The target was a peptidyl-prolyl cis-trans isomerase from Desulforamulus ferrireducens, possibly a single domain of the full protein. Enzymes of this kind speed rotation about the peptide bond preceding proline.

Target sequence: MAIDLNKQYIAEINTNLGTFKIKLLASQTPVTVNNFVFLAKNNFYDGVKFHRVIKGFMIQTGDPTGTGAGGPGYTFQDELPPVLPYDTGIVAMANSGPNTNGSQFFICNGEGAKALNNNPNYTVFGQVIEGMEVVQKISATPVQKNKFGELSSPIEDIYIESITIKEE

The binder was a nanobody (VHH), which began as: QVQLQESGGGLVQPGGSLRLSCAASGTNFGRNAFGWYRQAPGKERELVASIFPFDYLEYAESVEGRFTISRDNVKNTLYLQMNSLKPEDTAMYYCRDEETGSWGQGTQVTVSS

Modelled complex:
């Protein structure tokens, strides 16, 4: 296990548009936070794009291929029900069905994310505690349709430069 | 192999409602983007409604507020609830798996008094 459940973990996400910080909910979602911290400390997320951006809903990243289909080569179980309702600033794992978490995650950026509470299928593992204005700056990037017709693909790449994990 | 089968079409009066179903097999139903399209006689096929990952929904302006797309991942079935139907909604309706490009055979909706 890459984490100590007696410690508080903060992820500093450095992007080409600025930096924001996420409080990781290690005691409530230890499997998910352990995976995130492991991948972050191994530079898995370095250079990874925000491939799906929907203003008023969420921004999604964590796929090293940038296509929405990639991950770390493994999956792991959900930690549900979500420990917090989906709302602006909530950080959760993307998945393609029950117990298919990999590396992709999303950050809720507006009121549209509250609709996820009707079917709360995504592990909540963090909250933005600093730099929400950076999240909103990313959310406001011009987008184009992706290959499936969704208006969500950034016209200019936005990417994670690095993630620094801080223990407290 | 992806297979899509629409049903639920029929004849209905203006102002009425219909619910279309699209039964899917051979697809990653819970993950893939799906759409409902329609084609009226003499017109090009047009997108009506889409469902994307996290059940993010998009609608054509002409049907927004009247139509609702949804899916049941247990039954692998896509739905289109059509309310307040108008004669201009008359068309053959098709579902599509947007990832694979696969189409269903279509179901006819006719709105006539």
């Amino acid at each position: 296990m890459a984490i100590d459940l007696n410690k508080q973990y903060i992820a500093e996400i450095n992007t080409n548009l600025g930096t924001f910080k996420i409080k990781l909910l290690a005691s409530q979602t230890p499997v998910t936070v352990n995976n995130f911290v492991f991948l972050a400390k191994n530079n898995f997320y370095d250079g990874v794009k925000f491939h799906r951006v929907i203003k008023g809903f969420m921004i999604q990243t964590g796929d090293p291929t940038g296509t929405g289909a990639g991950g770390p080569g493994y999956t792991f179980q959900d930690e549900l029900p979500p420990v917090l309702p989906y709302d602006t600033g909530i950080v959760a794992m993307a998945n393609s069905g029950p117990n298919t978490n990999g590396s992709q995650f999303f950050i809720c950026n507006g009121e549209g994310a509250k609709a996820l509470n009707n079917n709360p299928n995504y592990t909540v593992f963090g909250q933005v505690i600093e730099g929400m204005e950076v999240v909103q700056k990313i959310s406001a990037t011009p987008v184009q349709k992706n290959k499936f017709g969704e208006l969500s693909s950034p016209i200019e790449d936005i990417y994670i430069e690095s993630i620094t994990i801080k223990e407290e | 192999q992806v297979q899509l089968q629409e049903s639920g079409g029929g004849l209905v009066q203006p102002g009425g409602s219909l619910r279309l179903s699209c039964a899917a097999s051979g697809t990653n139903f819970g993950r893939n983007a799906f759409g409902w399209y329609r084609q009226a006689p003499g017109k090009e096929r047009e997108l009506v409604a889409s469902i994307f990952p996290f059940d993010y929904l998009e609608y054509a302006e002409s049907v927004e507020g009247r139509f609702t797309i949804s899916r049941d991942n247990v039954k692998n079935t896509l739905y289109l609830q059509m309310n307040s139907l108008k004669p201009e909604d008359t068309a053959m309706y098709y579902c599509r798996d947007e990832e694979t490009g696969s189409w269903g055979q279509g179901t006819q909706v006719t709105v006539s008094s």

The site centered on a largely hydrophobic pocket formed by target F57, M58, Q60, A94, F106, L116 and Y122, with R52 nearby. The nanobody's CDR2 loop placed F54 there, while CDR1 lay against target S96 and CDR3 against target F148. Numbering runs sequentially along each chain rather than following an antibody scheme, and residues belong to the binder unless marked as the target's. All structures and binding outcomes here were computed, and none was measured.

Round 1 made the replacements N28→L and Y56→P. N28 had only grazed target S96, whereas Y56 had rested against target I54, F57 and E150. Predicted binding was greatly reduced, and the variant could not be placed reliably on the target. Proline removes the aromatic ring and restricts the backbone, either of which may have disturbed CDR2, though L28 could also have contributed.

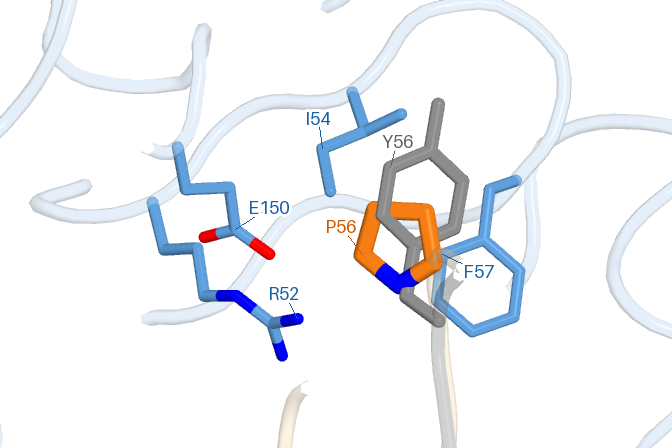
Y56→P is laid onto the parent's pose, with the old side chain gray, the new one orange, and target R52, I54, F57 and E150 blue. Throughout, dashed lines are the polar contacts of just the one model drawn; some don't hold up in repeat predictions, and the text doesn't count them.

Round 2 combined F52→L, Y56→P and E98→T. F52 had contacted target G149 and E150, Y56 target I54, F57 and E150, and E98 target F148. The predicted effect was strongly negative, with no dependable binding geometry. Proline at 56 was the common suspect in both rounds, although it was never tested alone.

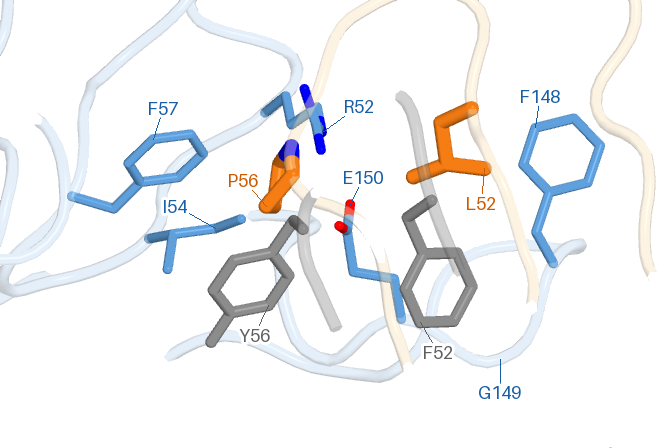
F52→L and Y56→P are shown with target I54, F57, G149 and E150.

Round 3 introduced R31→S and P53→Q. R31 had touched target S96 and hydrogen-bonded to the backbone of target G68, while the backbone of P53 had bonded to target R52. The pair was predicted to be helpful, and this variant became the parent sequence, the base for further replacements. S31 kept only the target S96 contact. Q53 preserved the backbone bond and added a hydrogen bond to target Q60, and F52 now also reached target F148. An amide meeting the pocket's polar residue plausibly helped, but the two replacements were not separated.

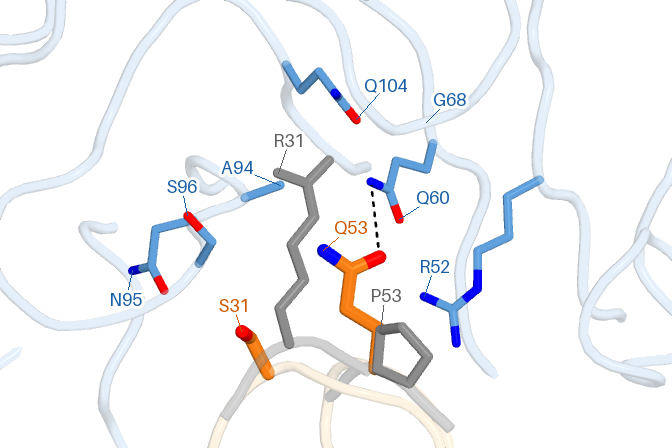
R31→S and P53→Q are shown with target R52, Q60, G68 and S96.

In round 4, F52→Y altered the ring lying along target F148, G149 and E150, and Y56→W the ring against target I54, F57 and E150. Predicted binding was essentially unchanged, so the parent sequence was kept. Both new rings preserved those contacts, and Y52 added hydrogen bonds to the backbone of target G149 and E150. Such bonds may gain little when they merely replace bonds to water.

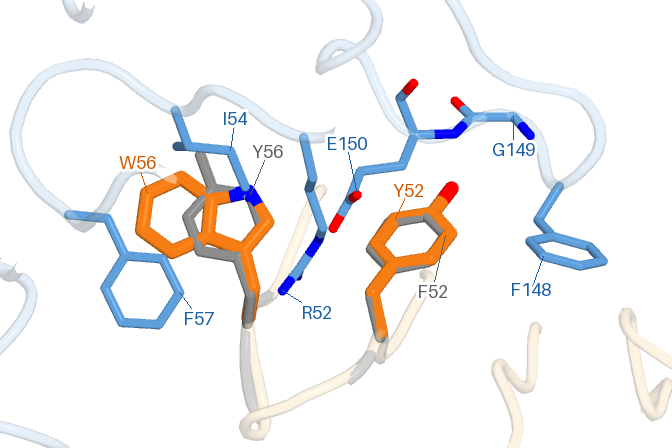
F52→Y and Y56→W appear beside target I54, F57, F148, G149 and E150.

Round 5 tried F52→R and Q53→N. F52 had covered target F148 through E150, and Q53 had hydrogen-bonded to target R52 and Q60. Together they were computed to be highly unfavorable, and no credible complex emerged. Arginine put a flexible, charged chain where a ring had been, and the shorter asparagine may have fallen short of target Q60.

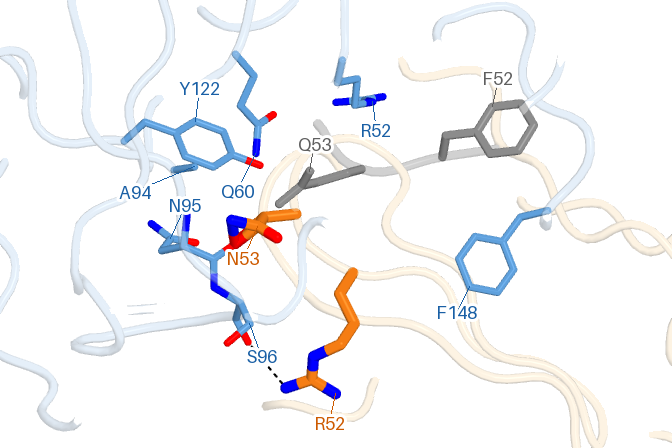
Q53→N and F52→R are shown with target R52, Q60, N95 and F148.

Round 6 brought together F54→Q, Y56→K and E99→V. F54 had filled the pocket, Y56 had met target I54, F57 and E150, and E99 had touched target F148. The set was predicted to weaken binding severely, leaving the nanobody's position uncertain. Burying a polar amide among hydrophobic side chains is generally costly, which made Q54 one likely cause.

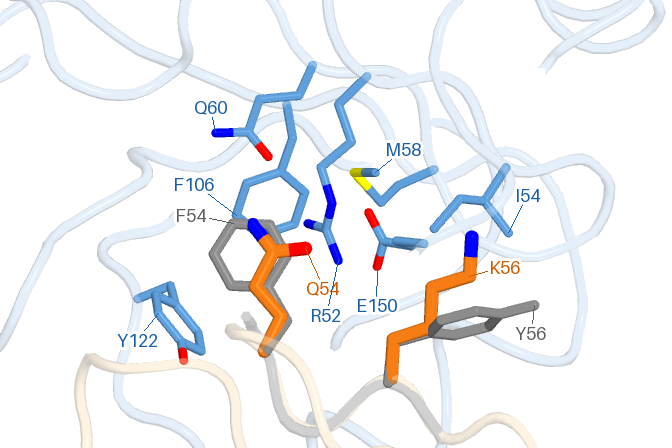
F54→Q and Y56→K are laid onto the parent's pose near target I54, M58, F106, Y122 and E150.

Round 7 paired D55→L with Y56→G. D55 had made no lasting contact, while Y56 had leaned on target I54, F57 and E150. The predicted effect was large and negative, and no trustworthy pose was found. Losing the ring at 56 seemed the likelier reason, since glycine offers no side chain and also loosens a loop.

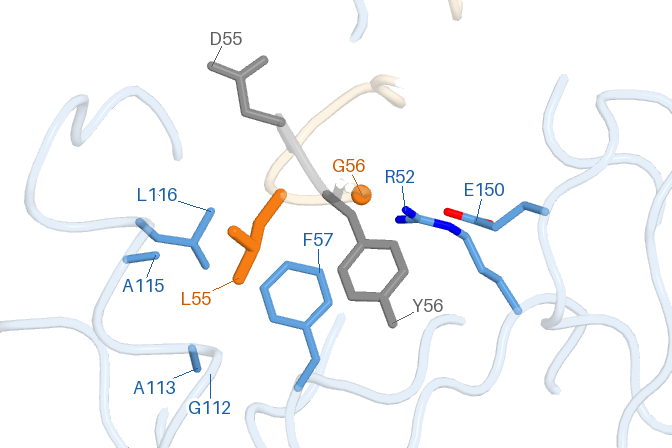
D55→L and Y56→G are laid onto the parent's pose near target R52, F57, L116 and E150.

Round 8 made A33→Y, F54→W and Y56→K. A33 had brushed target F148, F54 had occupied the pocket, and Y56 had covered target I54, F57 and E150. This combination was predicted to be very harmful, and its contacts could not be assigned. The larger residues at 33 and 54 might have crowded the interface, but the ring at 56 was also missing again.

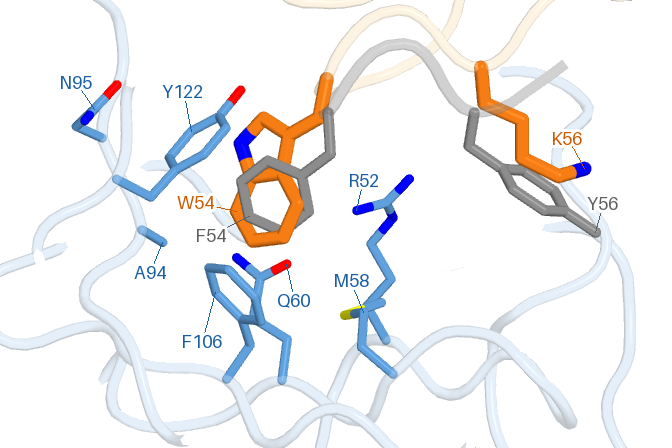
F54→W and Y56→K appear with target R52, M58, Q60, F106 and Y122.

In round 9, F52→M changed the residue along target F148 through E150, and F54→W the one in the pocket. Predicted binding was sharply reduced, with no reliable placement. Because Y56 was intact, that ring evidently could not hold the interface alone. Tryptophan may have been too bulky for the pocket, although losing the ring at 52 was another possible cause.

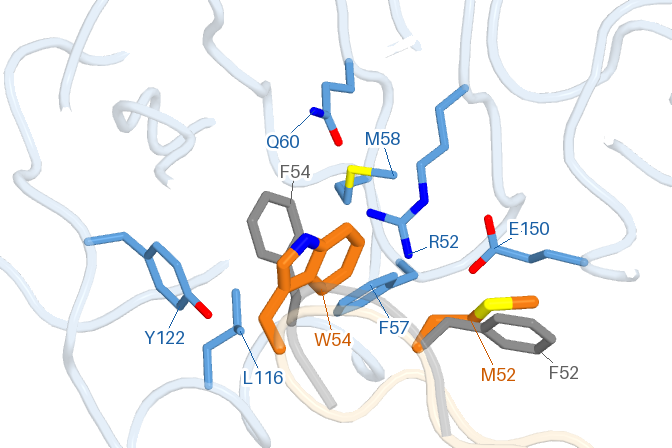
F54→W and F52→M are laid onto the parent's pose among target F57, M58, L116, Y122 and E150.

Round 10 applied F52→S and F54→G to the same residues, which had contacted the target's F148 strand and its pocket, respectively. The pair was computed to be strongly unfavorable, and the bound arrangement was unresolved. Such small residues would presumably leave the pocket empty and the strand uncovered.

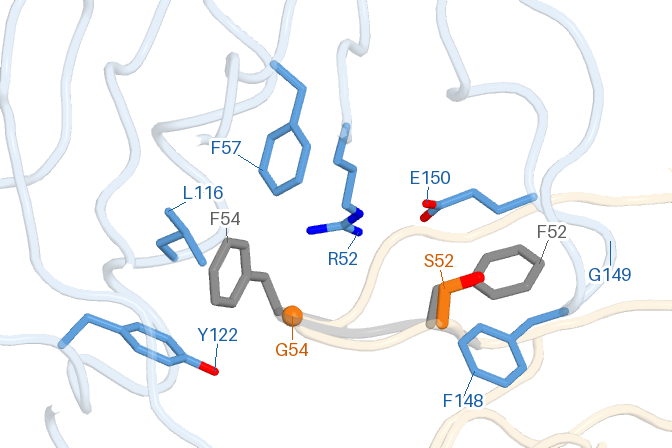
F54→G and F52→S are laid onto the parent's pose near target F57, L116, Y122 and F148.

Round 11 tested Q53→T and Y56→R. Q53 had bonded to target R52 and Q60, and Y56 had touched target I54, F57 and E150. The replacements were predicted to weaken binding greatly, though this time the contacts could be read. T53 kept the backbone bond and formed another hydrogen bond to target R52, but lost target Q60, as did F54. R56 stayed against target I54 and F57 yet lost E150, despite their opposite charges. Fit may therefore have mattered more here than charge pairing.

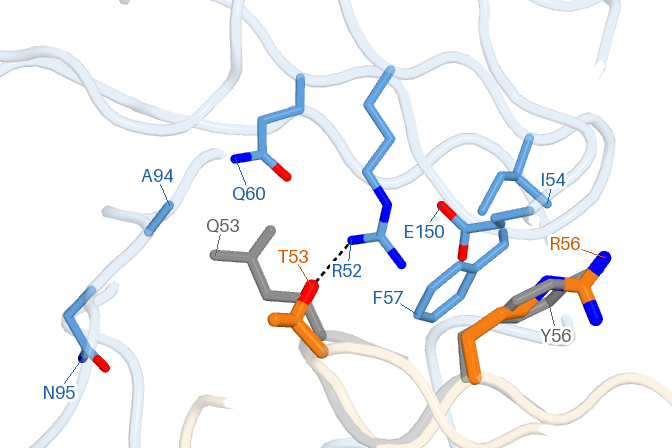
Y56→R and Q53→T are shown with target R52, I54, F57, Q60 and E150.

Round 12 combined F54→M and G101→E. F54 had contacted target F57, M58, Q60, A94, F106, L116 and Y122, while G101 had no steady partner. Predicted binding was improved, and both replacements entered the parent sequence. M54 kept the pocket contacts except target Q60, and E101 made no stable contact. Meanwhile, S31 lost target S96 and Q53 lost its bond to target Q60, so the contacts did not explain the gain. Flexible, hydrophobic methionine may have fitted the pocket more comfortably, or E101 may have acted indirectly.

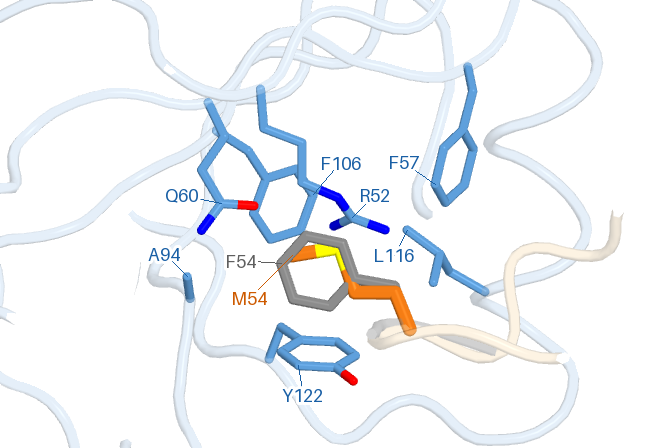
F54→M is shown among target F57, Q60, A94, F106, L116 and Y122.

Round 13 introduced D55→N and E58→S. D55 had lacked a steady contact, but E58 had lain against target E150 and hydrogen-bonded to the backbone of target L151. The pair was predicted to be harmless, without benefit, and was not adopted. N55 just reached target N119, and S58 no longer engaged the target, suggesting that the contacts of E58 contributed little.

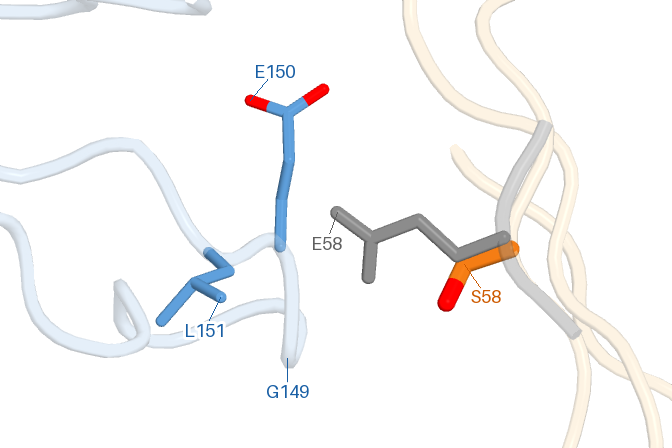
E58→S appears beside target G149, E150 and L151.

In round 14, N32→D changed a residue without lasting contacts, and E98→K one that by then only skimmed target F148. The predicted effect was about neutral, and the parent sequence stood. D32 found no partner, while K98 lay against target F148 and hydrogen-bonded to its backbone. S31 regained target S96, and A33 settled against target F148. Why these added contacts brought no clear gain was not apparent.

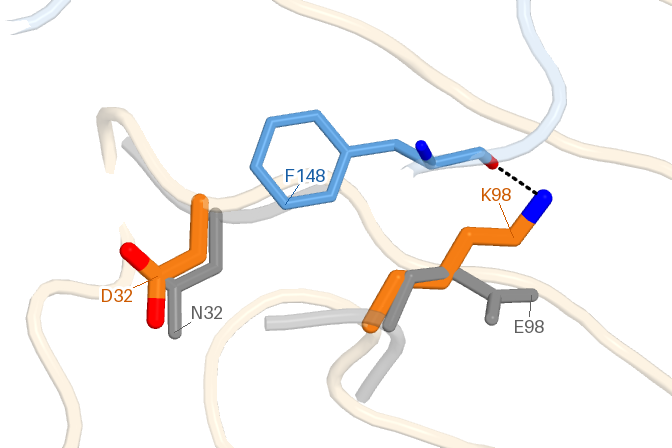
E98→K and N32→D are shown with target F148.

Round 15 made G30→F, L57→T and E98→K. Neither G30 nor L57 had held a steady contact, and E98 had lightly touched target F148. The set was predicted to strengthen binding and was carried into the parent sequence. F30 lay across target S96, G97 and N121, while T57 remained unengaged. K98 again bonded to the backbone of target F148, and S31 and A33 gained the same contacts as in round 14. Since those features had brought no net gain there, the surface newly covered by F30 was the likeliest explanation, though no variant isolated it.

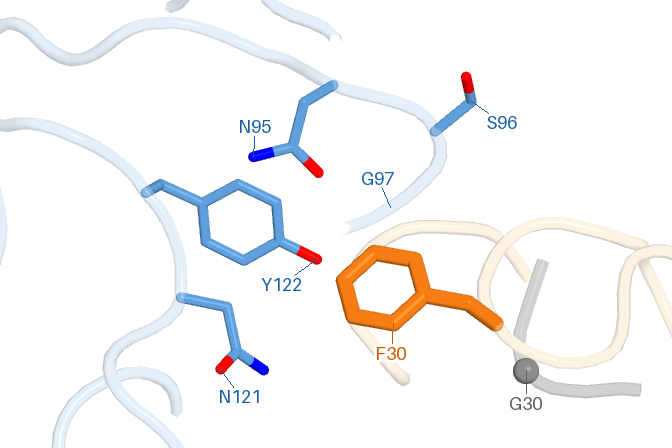
G30→F is shown with target N95, S96, G97, N121 and Y122.

Round 16 tried S31→H and M54→I. S31 had touched target S96, and M54 had contacted target F57, M58, A94, F106, L116 and Y122. The pair was computed to be unfavorable and was dropped. H31 kept its contact, but binder I54 no longer reached target M58 or A94. Q53 also lost a hydrogen bond it had acquired to the backbone of target N95, and E58 ceased to rest on target E150. Isoleucine is shorter than methionine and branches near the backbone, so it probably filled the pocket less well.

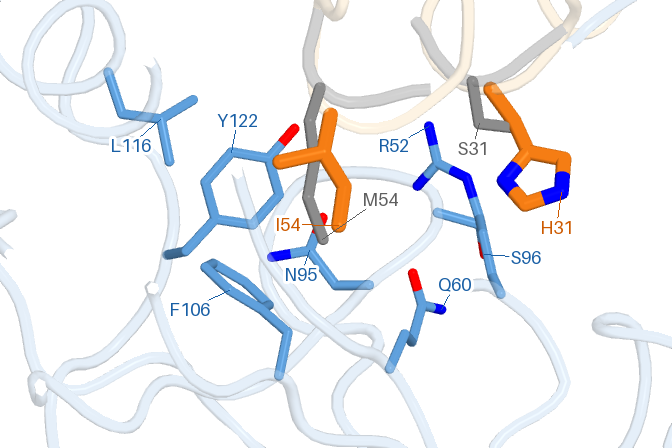
M54→I and S31→H appear with target N95, S96, F106, L116 and Y122.

Round 17 paired D55→N with Y56→H. D55 had been in glancing contact with target N119, and Y56 had rested on target I54, F57 and E150. Predicted binding was about unchanged, and the parent sequence was retained. Both new residues reproduced the old contacts. Histidine, like tryptophan earlier, offered a flat ring, which suggested that this shape mattered more at 56 than tyrosine's hydroxyl.

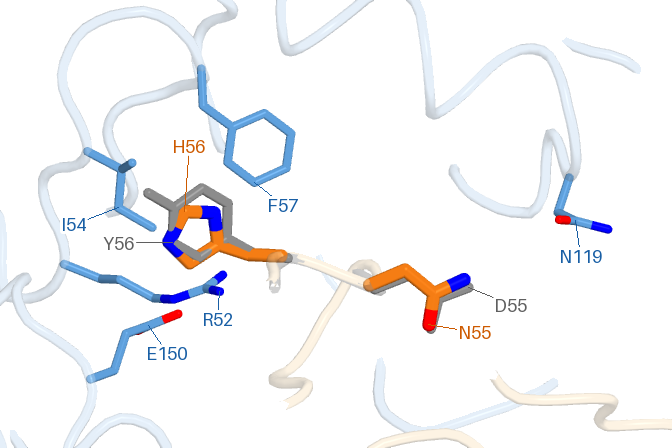
Y56→H and D55→N are shown with target I54, F57, N119 and E150.

The best design overall came from round 15 and carried G30→F, R31→S, P53→Q, F54→M, L57→T, E98→K and G101→E. Its predicted binding was greatly improved over the start, and its interface was modelled with confidence.

Final sequence: QVQLQESGGGLVQPGGSLRLSCAASGTNFFSNAFGWYRQAPGKERELVASIFQMDYTEYAESVEGRFTISRDNVKNTLYLQMNSLKPEDTAMYYCRDKETESWGQGTQVTVSS

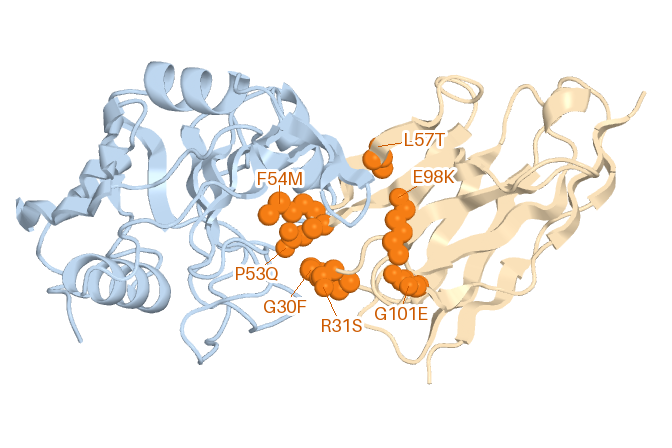
The whole final complex is shown with the target pale blue, the binder pale orange, and side chains that differ from the start as orange spheres.

Taken together, the predictions favored an interface carried by CDR2. Position 54 called for a hydrophobic side chain able to reach target M58 and A94, with methionine in the best design and phenylalanine also serving. Glutamine suited position 53, where it finally hydrogen-bonded to target Q60 and the backbone of target N95 while its own backbone held target R52. Aromatic rings were favored on either side: phenylalanine or tyrosine at 52, along target F148 through E150, and tyrosine, tryptophan or histidine at 56, against target I54, F57 and E150. Beyond this core, the favored design put a phenylalanine at 30 over target S96, G97 and N121, whereas positions 55, 58 and 98 tolerated some polar alternatives.

The predictions disfavored variants that lost the ring at 52 or 56, put asparagine or threonine at 53, or gave position 54 a polar, tiny, oversized or beta-branched residue. Because replacements always came in groups, these preferences were inferences from recurring patterns, best supported for the pocket residue at 54 and the ring at 56.